Design review of a minibinder against an MGMT family protein

The target is an MGMT family protein from Candidatus Saccharibacteria.

Target sequence: MVNNGNLQQAVYKLMSILPAEKVTTYGDLAVMAGSPGAARIVGGIAHSGPEELPWHRLVNVQGGLAIGYPGGQDAQRQLLAHDGIDCDNQYRVCDFATRRWRPKL

Starting binder sequence: MSKEDIHEFAKELLKYYGESPEVRELAERAIAKFRAEGIEPYVGPGVEGPPSPEDVEIIISLLREFLAEN

The two are predicted to dock like this:
């Protein structure tokens, strides 16, 4: 039994409403899901998460792409580019402050 | 989340909190069991620094659950 079942459900729900042109972070998801200190657990949740959710738009606090992404960071970058989200040659989302999802109060 | 993720969490717990005898004992038991079962750790997205207290609480719970499996 996964002790973080409520966290997992919240993370899946948040990813399902993530706007197409936006990215989010492990820490932001943890905060929004009600477990502000659980960024590492969110990473594990994402690793095994449903394929239909936009996990390629989940990045670190610096806008950096996932080192362990299937197919590598190049694969993640290509998926982001298909969504119109550019990354630099250090695998960081361009214009990250604007791309970072900030749901209203 | 996979058992490979949980194995990596145990290694991080040991790395950052292994001076606690309780944490060290728990993490070492879990790692030994993961290795005995052929479960390799998965190095994830690179959340840097020590796990927060909330991560630690959840990781401890996951490790205890894994150790209780036969």
């Amino acid at each position: 039994m996964v002790n973080n079942g409520n966290l997992q459900q919240a993370v899946y729900k948040l990813m399902s409403i993530l706007p197409a042109e936006k990215v989010t972070t492990y820490g932001d998801l943890a905060v929004m899901a009600g477990s502000p200190g659980a960024a590492r657990i969110v990473g594990g949740i994402a690793h095994s998460g449903p394929e239909e959710l936009p996990w390629h738009r989940l990045v670190n606090v610096q806008g950096g792409l996932a080192i362990g992404y299937p197919g590598g960071q190049d694969a993640q970058r290509q998926l982001l580019a298909h969504d119109g989200i550019d990354c630099d040659n250090q695998y960081r989302v361009c214009d990250f402050a604007t791309r970072r999802w900030r749901p209203k109060l | 989340m996979s058992k490979e993720d949980i194995h990596e969490f145990a290694k991080e717990l040991l790395k950052y909190y292994g001076e606690s005898p309780e944490v060290r004992e728990l993490a070492e038991r879990a790692i030994a069991k993961f290795r005995a079962e052929g479960i390799e750790p998965y190095v994830g997205p690179g959340v840097e620094g020590p796990p927060s207290p909330e991560d630690v609480e959840i990781i401890i719970s996951l490790l205890r659950e894994f150790l209780a499996e036969n």

Every structure and binding outcome here is computed, and none comes from a measurement.

The first round mutates phenylalanine 9 to leucine in the binder's first helix. Predicted binding is weaker than for the template, meaning the best design so far, here the starting binder. Phe9 lies against the target's Arg40 and Ile41, whereas leucine reaches only Arg40. Binder Met1 picks up a contact with Ile41, but the broad ring probably covers this patch better. The mutation is dropped.

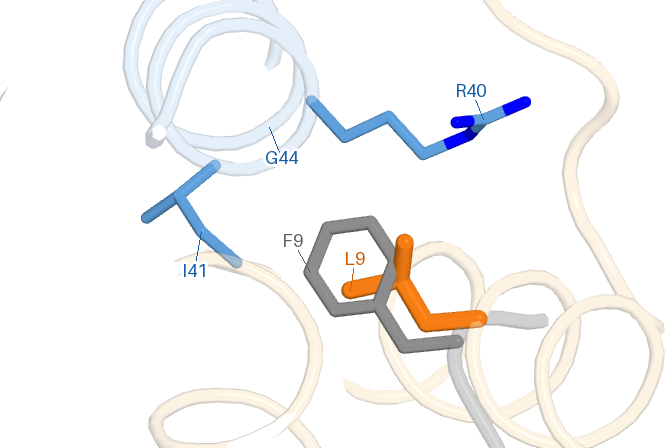
Phenylalanine 9 to leucine beside target Arg40, Ile41 and Gly44, with the old side chain gray, the new one orange and the target's residues blue. The close-ups each come from a single predicted structure, whose polar contacts are dashed; some don't hold up in repeat predictions, and the text doesn't count them.

The next round combines phenylalanine 9 to leucine with two loop mutations, tyrosine 42 to valine and proline 45 to glutamine. Predicted binding is about unchanged. Leu9 again misses target Ile41, and Val42 stays against target His47 but loses tyrosine's hydrogen bond to the Gly68 backbone. Gln45 keeps the contact with target Tyr26, adds a backbone hydrogen bond to it and reaches His47. Binder Met1 and Val43 also gain contacts, with target Gln8 and Gly68 respectively. Gains may be offsetting losses, and none of the mutations is kept.

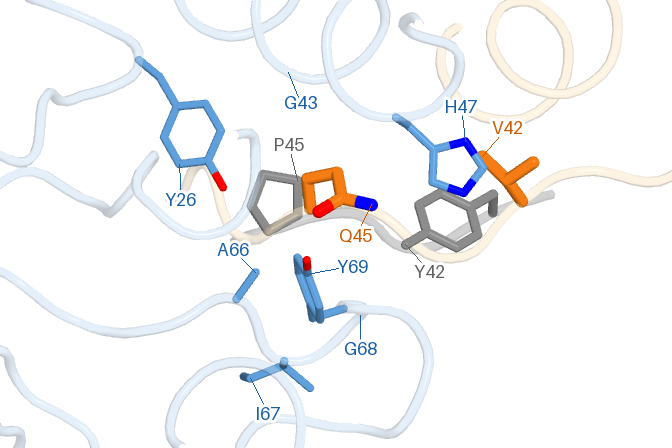
Proline 45 to glutamine and tyrosine 42 to valine, with target Tyr26, His47 and Ala66 through Tyr69.

Changing glutamate 54 to aspartate, in the binder's third helix, weakens predicted binding. Glu54 lies along the target loop at Ser35, Gly37 and Ala38, hydrogen bonding to Ser35 and the Gly37 backbone. Aspartate retains only the Gly37 interactions. The charge is the same, so the likely problem is shorter reach, and a new contact between binder Glu57 and target Val2 does not compensate.

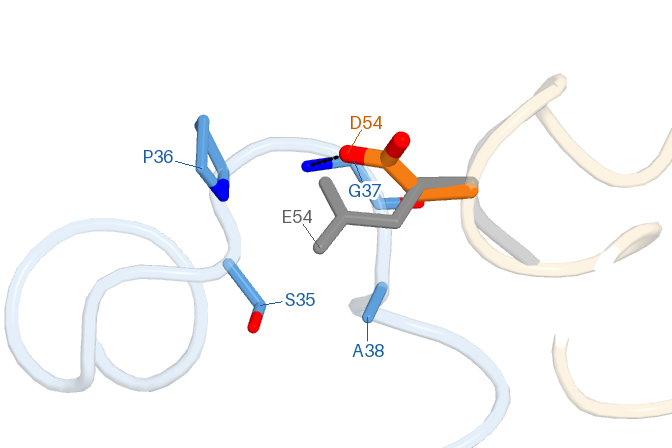
Glutamate 54 to aspartate beside the target loop from Ser35 to Ala38.

Methionine 1 to asparagine, glutamate 54 to leucine and aspartate 55 to methionine are tried together, and predicted binding is far weaker. The variant cannot be placed reliably on the target. In the template, Met1 rests on target Gly44 and Ile45, while binder Asp55 accepts hydrogen bonds from the backbone of Arg40 and Ile41, near the start of a target helix. Nonpolar side chains at 54 and 55 cannot reproduce the acids' hydrogen bonds, a plausible cause, although the mutations cannot be separated.

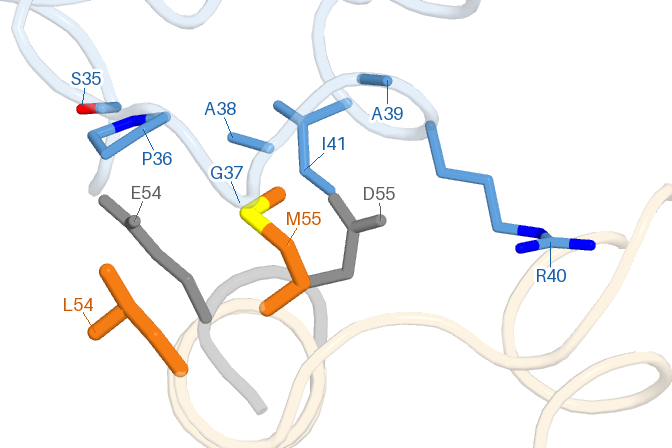
Aspartate 55 to methionine and glutamate 54 to leucine, overlaid on the earlier design's pose, with target Ser35 through Ile41.

With proline 50 to phenylalanine, predicted binding is much weaker, and again no dependable complex emerges. Pro50 only grazes target Arg40, so direct contacts do not explain the loss. Proline restricts the backbone, and it may hold this binder loop in a shape that lets its neighbors meet the arginine.

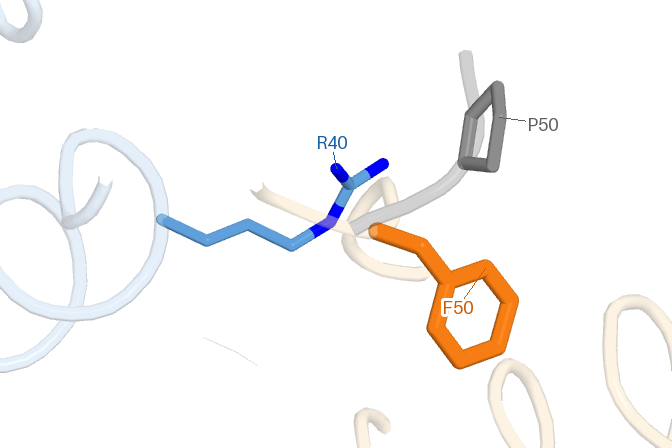
Proline 50 to phenylalanine, overlaid on the earlier design's pose, near target Arg40.

One position along, proline 51 to tryptophan also gives far weaker predicted binding. Tryptophan touches target Arg40 as proline does, but binder Glu12 no longer lies against that arginine, and binder Asp5 loses target Gly44. New contacts from binder Met1 to target Gln8 and from binder Ile59 to target Ile41 suggest that the bulky ring shifts how the binder sits.

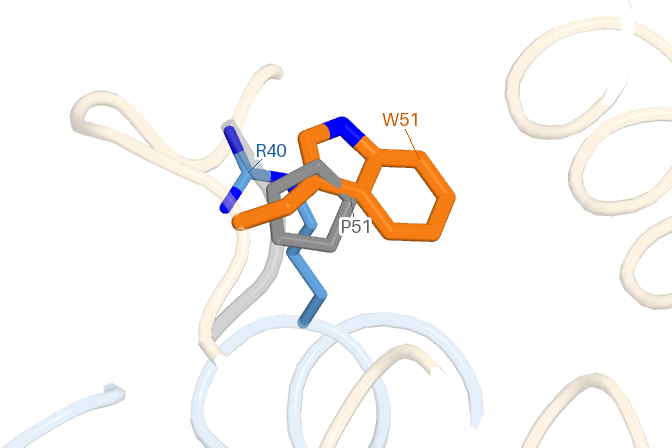
Proline 51 to tryptophan next to target Arg40.

Mutating glutamate 48 to asparagine leaves predicted binding about where it was. Both side chains, in the same binder loop, are at the very edge of contact with target Arg40, so the negative charge seems to contribute little. The template stays.

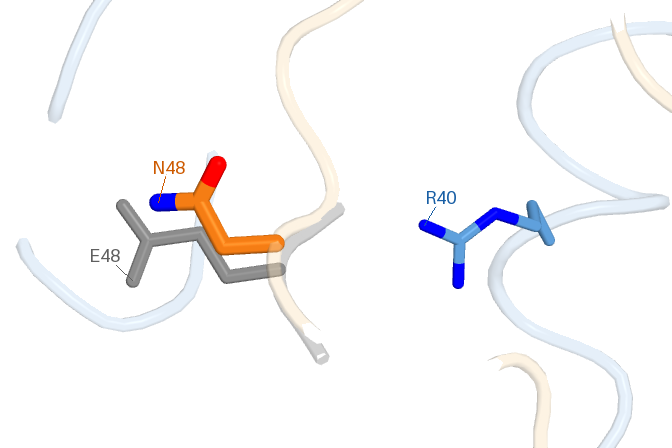
Glutamate 48 to asparagine, with target Arg40.

Glutamate 48 to aspartate likewise makes no real difference to predicted binding. The shorter acid remains peripheral to target Arg40. A backbone hydrogen bond appears between binder Asp55 and target Gly37 without evident benefit, and the mutation is not adopted.

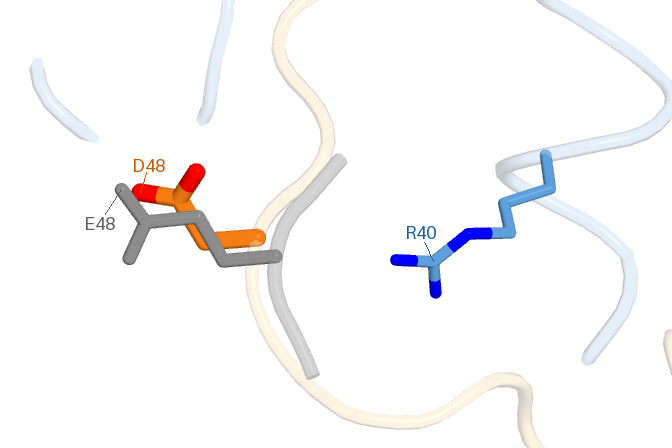
Glutamate 48 to aspartate, with target Arg40.

The next round makes proline 51 to glutamate, aspartate 55 to tyrosine and isoleucine 59 to methionine. Predicted binding is far weaker, with no trustworthy placement of the binder. Ile59 is marginal to target Ile41 in the template, but the other two positions both engage target Arg40. Losing the compact proline or putting a ring where an acid meets the target backbone could each be costly, and this round cannot tell which matters more.

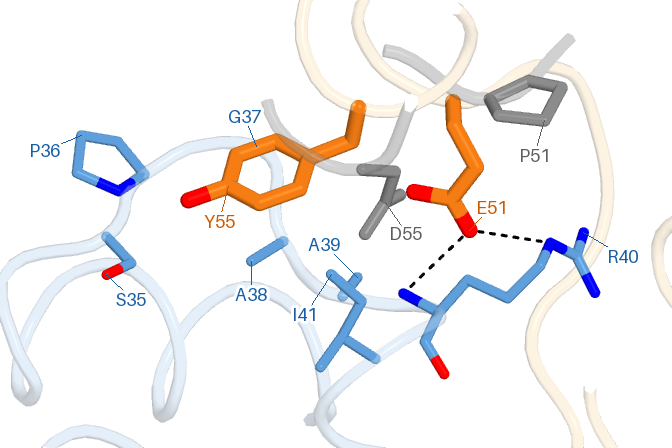
Aspartate 55 to tyrosine and proline 51 to glutamate, with target Ser35 through Ile41.

Predicted binding is weaker with proline 50 to tyrosine. Tyr50 gains a backbone hydrogen bond to target Arg40, and binder Val47 reaches target Ala39, so the added contacts do not account for the result. The loss is smaller than with phenylalanine, but both fit the idea that proline helps shape the loop.

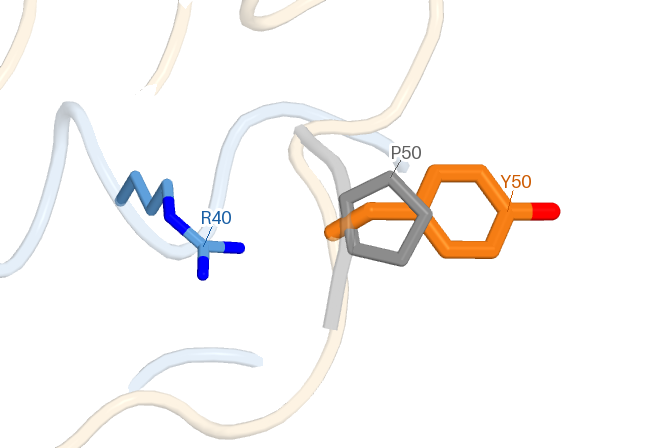
Proline 50 to tyrosine near target Arg40.

Proline 45 to tyrosine makes predicted binding stronger. Proline touches only target Tyr26, while the new ring also spreads across Gly43, Ala46, His47 and Ala66. Binder Val47 gains target Ala39, and binder Asp55 forms a backbone hydrogen bond with target Gly37. The ring probably covers surface that proline leaves open, including small residues that let a flat side chain come close. This variant becomes the template.

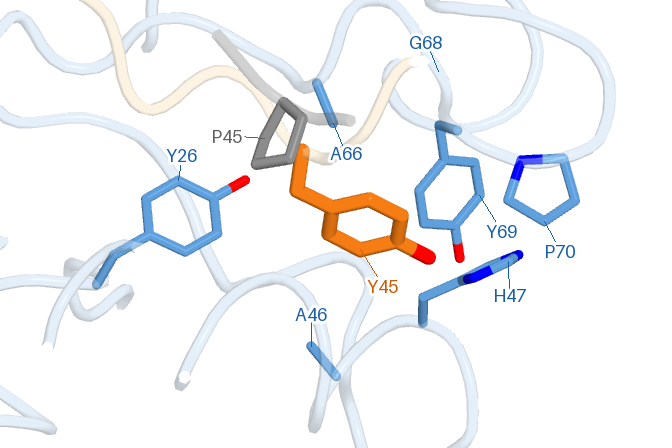
Proline 45 to tyrosine, with target Tyr26, Ala46, His47, Ala66 and Gly68 through Pro70.

Glycine 44 to phenylalanine, tyrosine 45 to histidine and aspartate 55 to glutamate follow as a set, and predicted binding is stronger again. Where glycine hardly meets target Gly68, Phe44 lies against His47, Ala66, Gly68 and Tyr69 and makes backbone hydrogen bonds with Ile67 and Gly68. His45 keeps target Tyr26 and Gly43, gives up Ala46, His47 and Ala66, and now touches Arg40 and hydrogen bonds to its backbone.

Binder Glu55, meanwhile, bonds to the backbone of target Ala39 and Arg40, where aspartate bonds to that of Arg40 and Ile41, and it adds a salt bridge with Arg40. Binder Val47 and Glu54 give up some contact with target Ala39 and Gly37 respectively. Both the new aromatic surface and the longer acid could help, but no mutation can take the credit alone. All three enter the template.

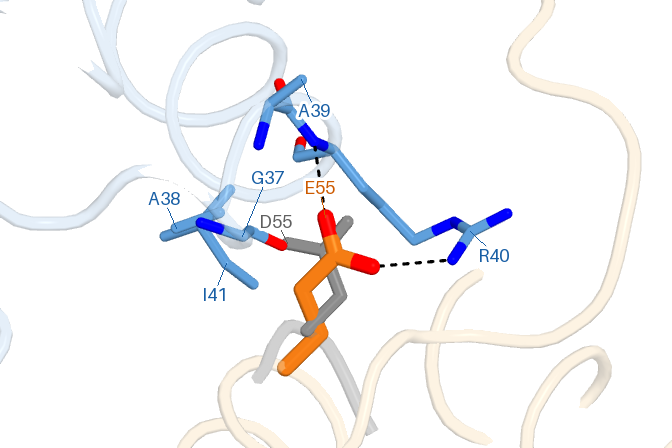
Aspartate 55 to glutamate beside target Gly37 through Ile41.

Replacing valine 47 with glutamine in the binder's loop strengthens predicted binding. Gln47 remains against target Arg40 but lacks valine's backbone hydrogen bond to it. Binder His45 also loses its hydrogen bond to Arg40 and its contact with target Gly43. The contacts do not explain the gain, though a flexible polar side chain may suit the arginine's surroundings better. The mutation is carried forward.

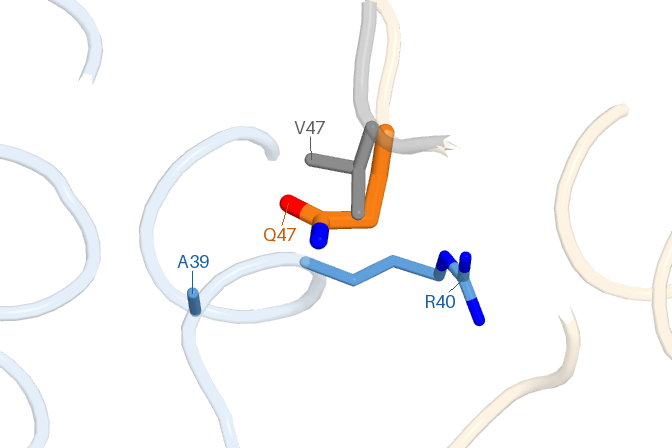
Valine 47 to glutamine, with target Ala39 and Arg40.

Methionine 1 to tyrosine leaves predicted binding far weaker. In this template Met1 touches only target Gly44, and tyrosine extends to Ile41 and Ile45 as well. The wider contact gives no clear reason for the loss, though a rigid ring may fit against this helix less well than flexible methionine.

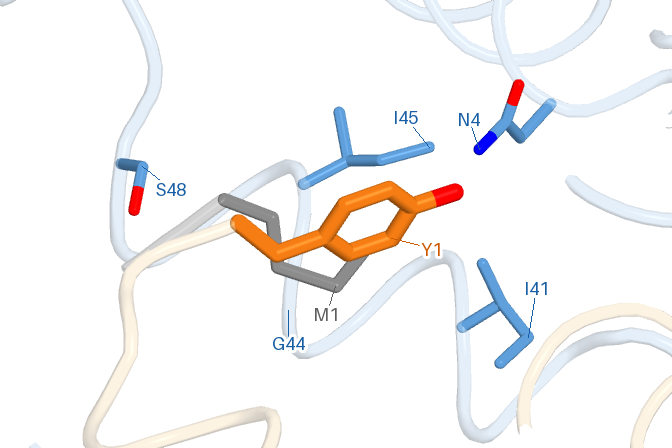
Methionine 1 to tyrosine, with target Asn4, Ile41, Gly44, Ile45 and Ser48.

Glutamate 48 to aspartate returns on the current template, and predicted binding is essentially the same. Either acid only skims target Arg40, and Glu48 is retained.

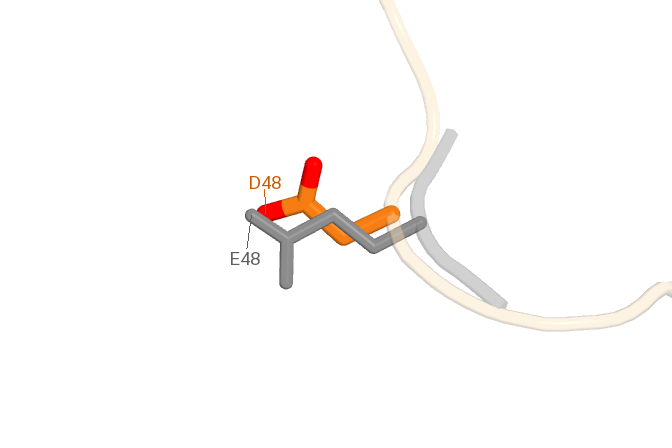
Glutamate 48 to aspartate, with no target residue close enough to be drawn.

Combining methionine 1 to leucine, glutamate 48 to aspartate and leucine 62 to glutamate makes predicted binding much weaker. Leu1 adds target Ile41 and Ile45 to the Gly44 contact, as tyrosine does, and Asp48 stays peripheral. Glu62, in the third helix, hydrogen bonds to target Asn4, which leucine scarcely reaches, and binder Gln47 gains a backbone hydrogen bond to target Arg40. These gains leave the result unexplained. Since Asp48 is neutral alone, suspicion falls on replacing Met1 or on putting a charge at 62, where leucine may support the binder's fold.

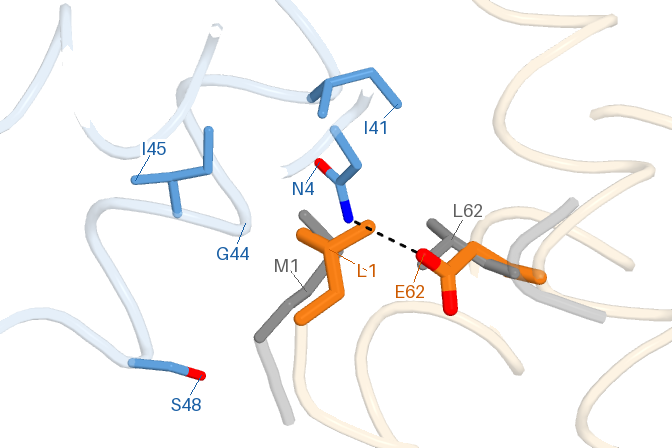
Methionine 1 to leucine and leucine 62 to glutamate, with target Asn4, Ile41, Gly44, Ile45 and Ser48.

For serine 52 to asparagine, predicted binding is weaker. Both residues touch target Gly37 and hydrogen bond to its backbone, so the contacts do not distinguish them. Serine's short hydroxyl side chain may simply fit better where the binder's loop leads into its third helix.

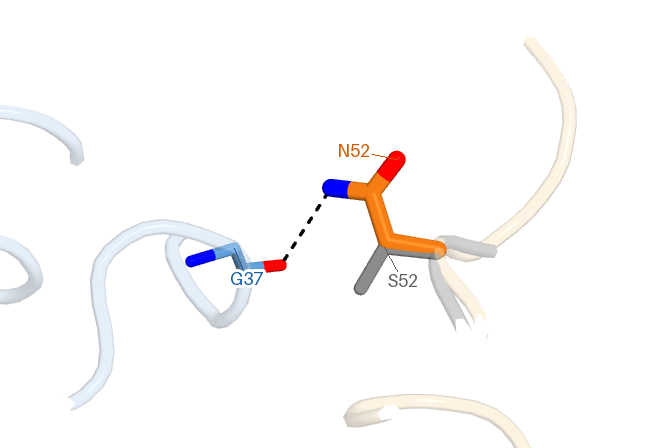
Serine 52 to asparagine beside target Gly37.

Serine 2 to aspartate, phenylalanine 44 to methionine and serine 52 to glycine together give weaker predicted binding. Asp2 loses the backbone hydrogen bond to target Ser48, and Gly52 has no consistent target contact. Met44 preserves the backbone bonds to target Ile67 and Gly68 and gains Pro70, but loses Tyr26 and Ala66, both of which Phe44 touches in this template. Binder His45 trades target Arg40 for Gly43, Ala46 and a hydrogen bond to Tyr26, and binder Tyr42 no longer rests on target Gly68. Any of the mutations could contribute, and none is kept.

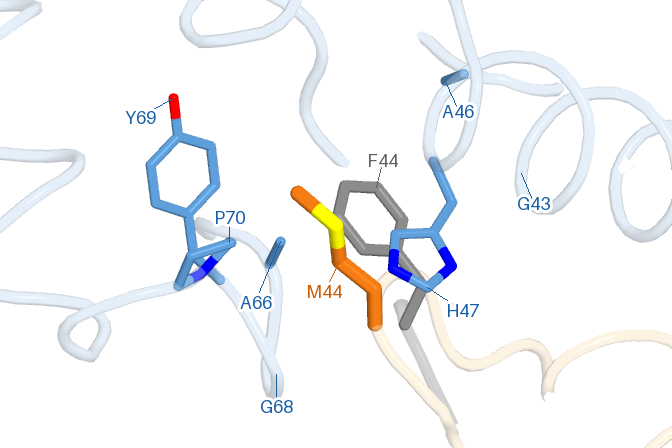
Phenylalanine 44 to methionine, with target Gly43, Ala46, His47, Ala66 and Gly68 through Pro70.

The best design overall is the template reached with valine 47 to glutamine, which also carries glycine 44 to phenylalanine, proline 45 to histidine and aspartate 55 to glutamate. Its predicted binding is far stronger than the starting binder's, and its interface is modelled with confidence.

Final binder sequence: MSKEDIHEFAKELLKYYGESPEVRELAERAIAKFRAEGIEPYVFHGQEGPPSPEEVEIIISLLREFLAEN

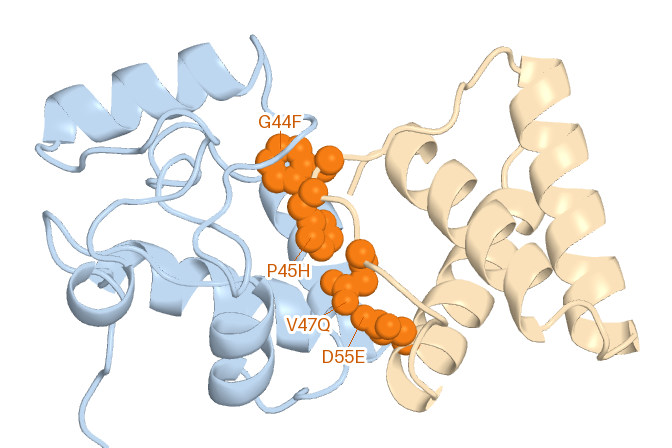
The final complex, with the target pale blue, the binder pale orange and the side chains that differ from the start as orange spheres.

The predictions favor a binder that surrounds target Arg40 with both charged and nonpolar groups. Binder Glu12 and Glu55 supply salt bridges, Gly49 a backbone hydrogen bond, and Phe9, His45, Gln47 and Pro51 close contact, while Phe9 and Ile58 cover target Ile41. Along the target's Ser35 to Ala39, they favor hydrogen bonding side chains of the right length: a small serine at binder position 52 and glutamates at 54 and 55.

On the patch around target Tyr26, His47 and Ala66 through Tyr69, the predictions favor rings at binder positions 44 and 45, although only tyrosine at 45 is shown to help on its own. Binder Tyr42 and Asp5 add hydrogen bonds to target Gly68 and His47 respectively, and Ser2 to target Ser48. Binder position 48 tolerates the polar substitutions tried. The predictions argue against aromatic replacements for the binder's Pro50 and Pro51, shortening Glu54 and replacing Met1, and, less directly, against giving up the acid at 55.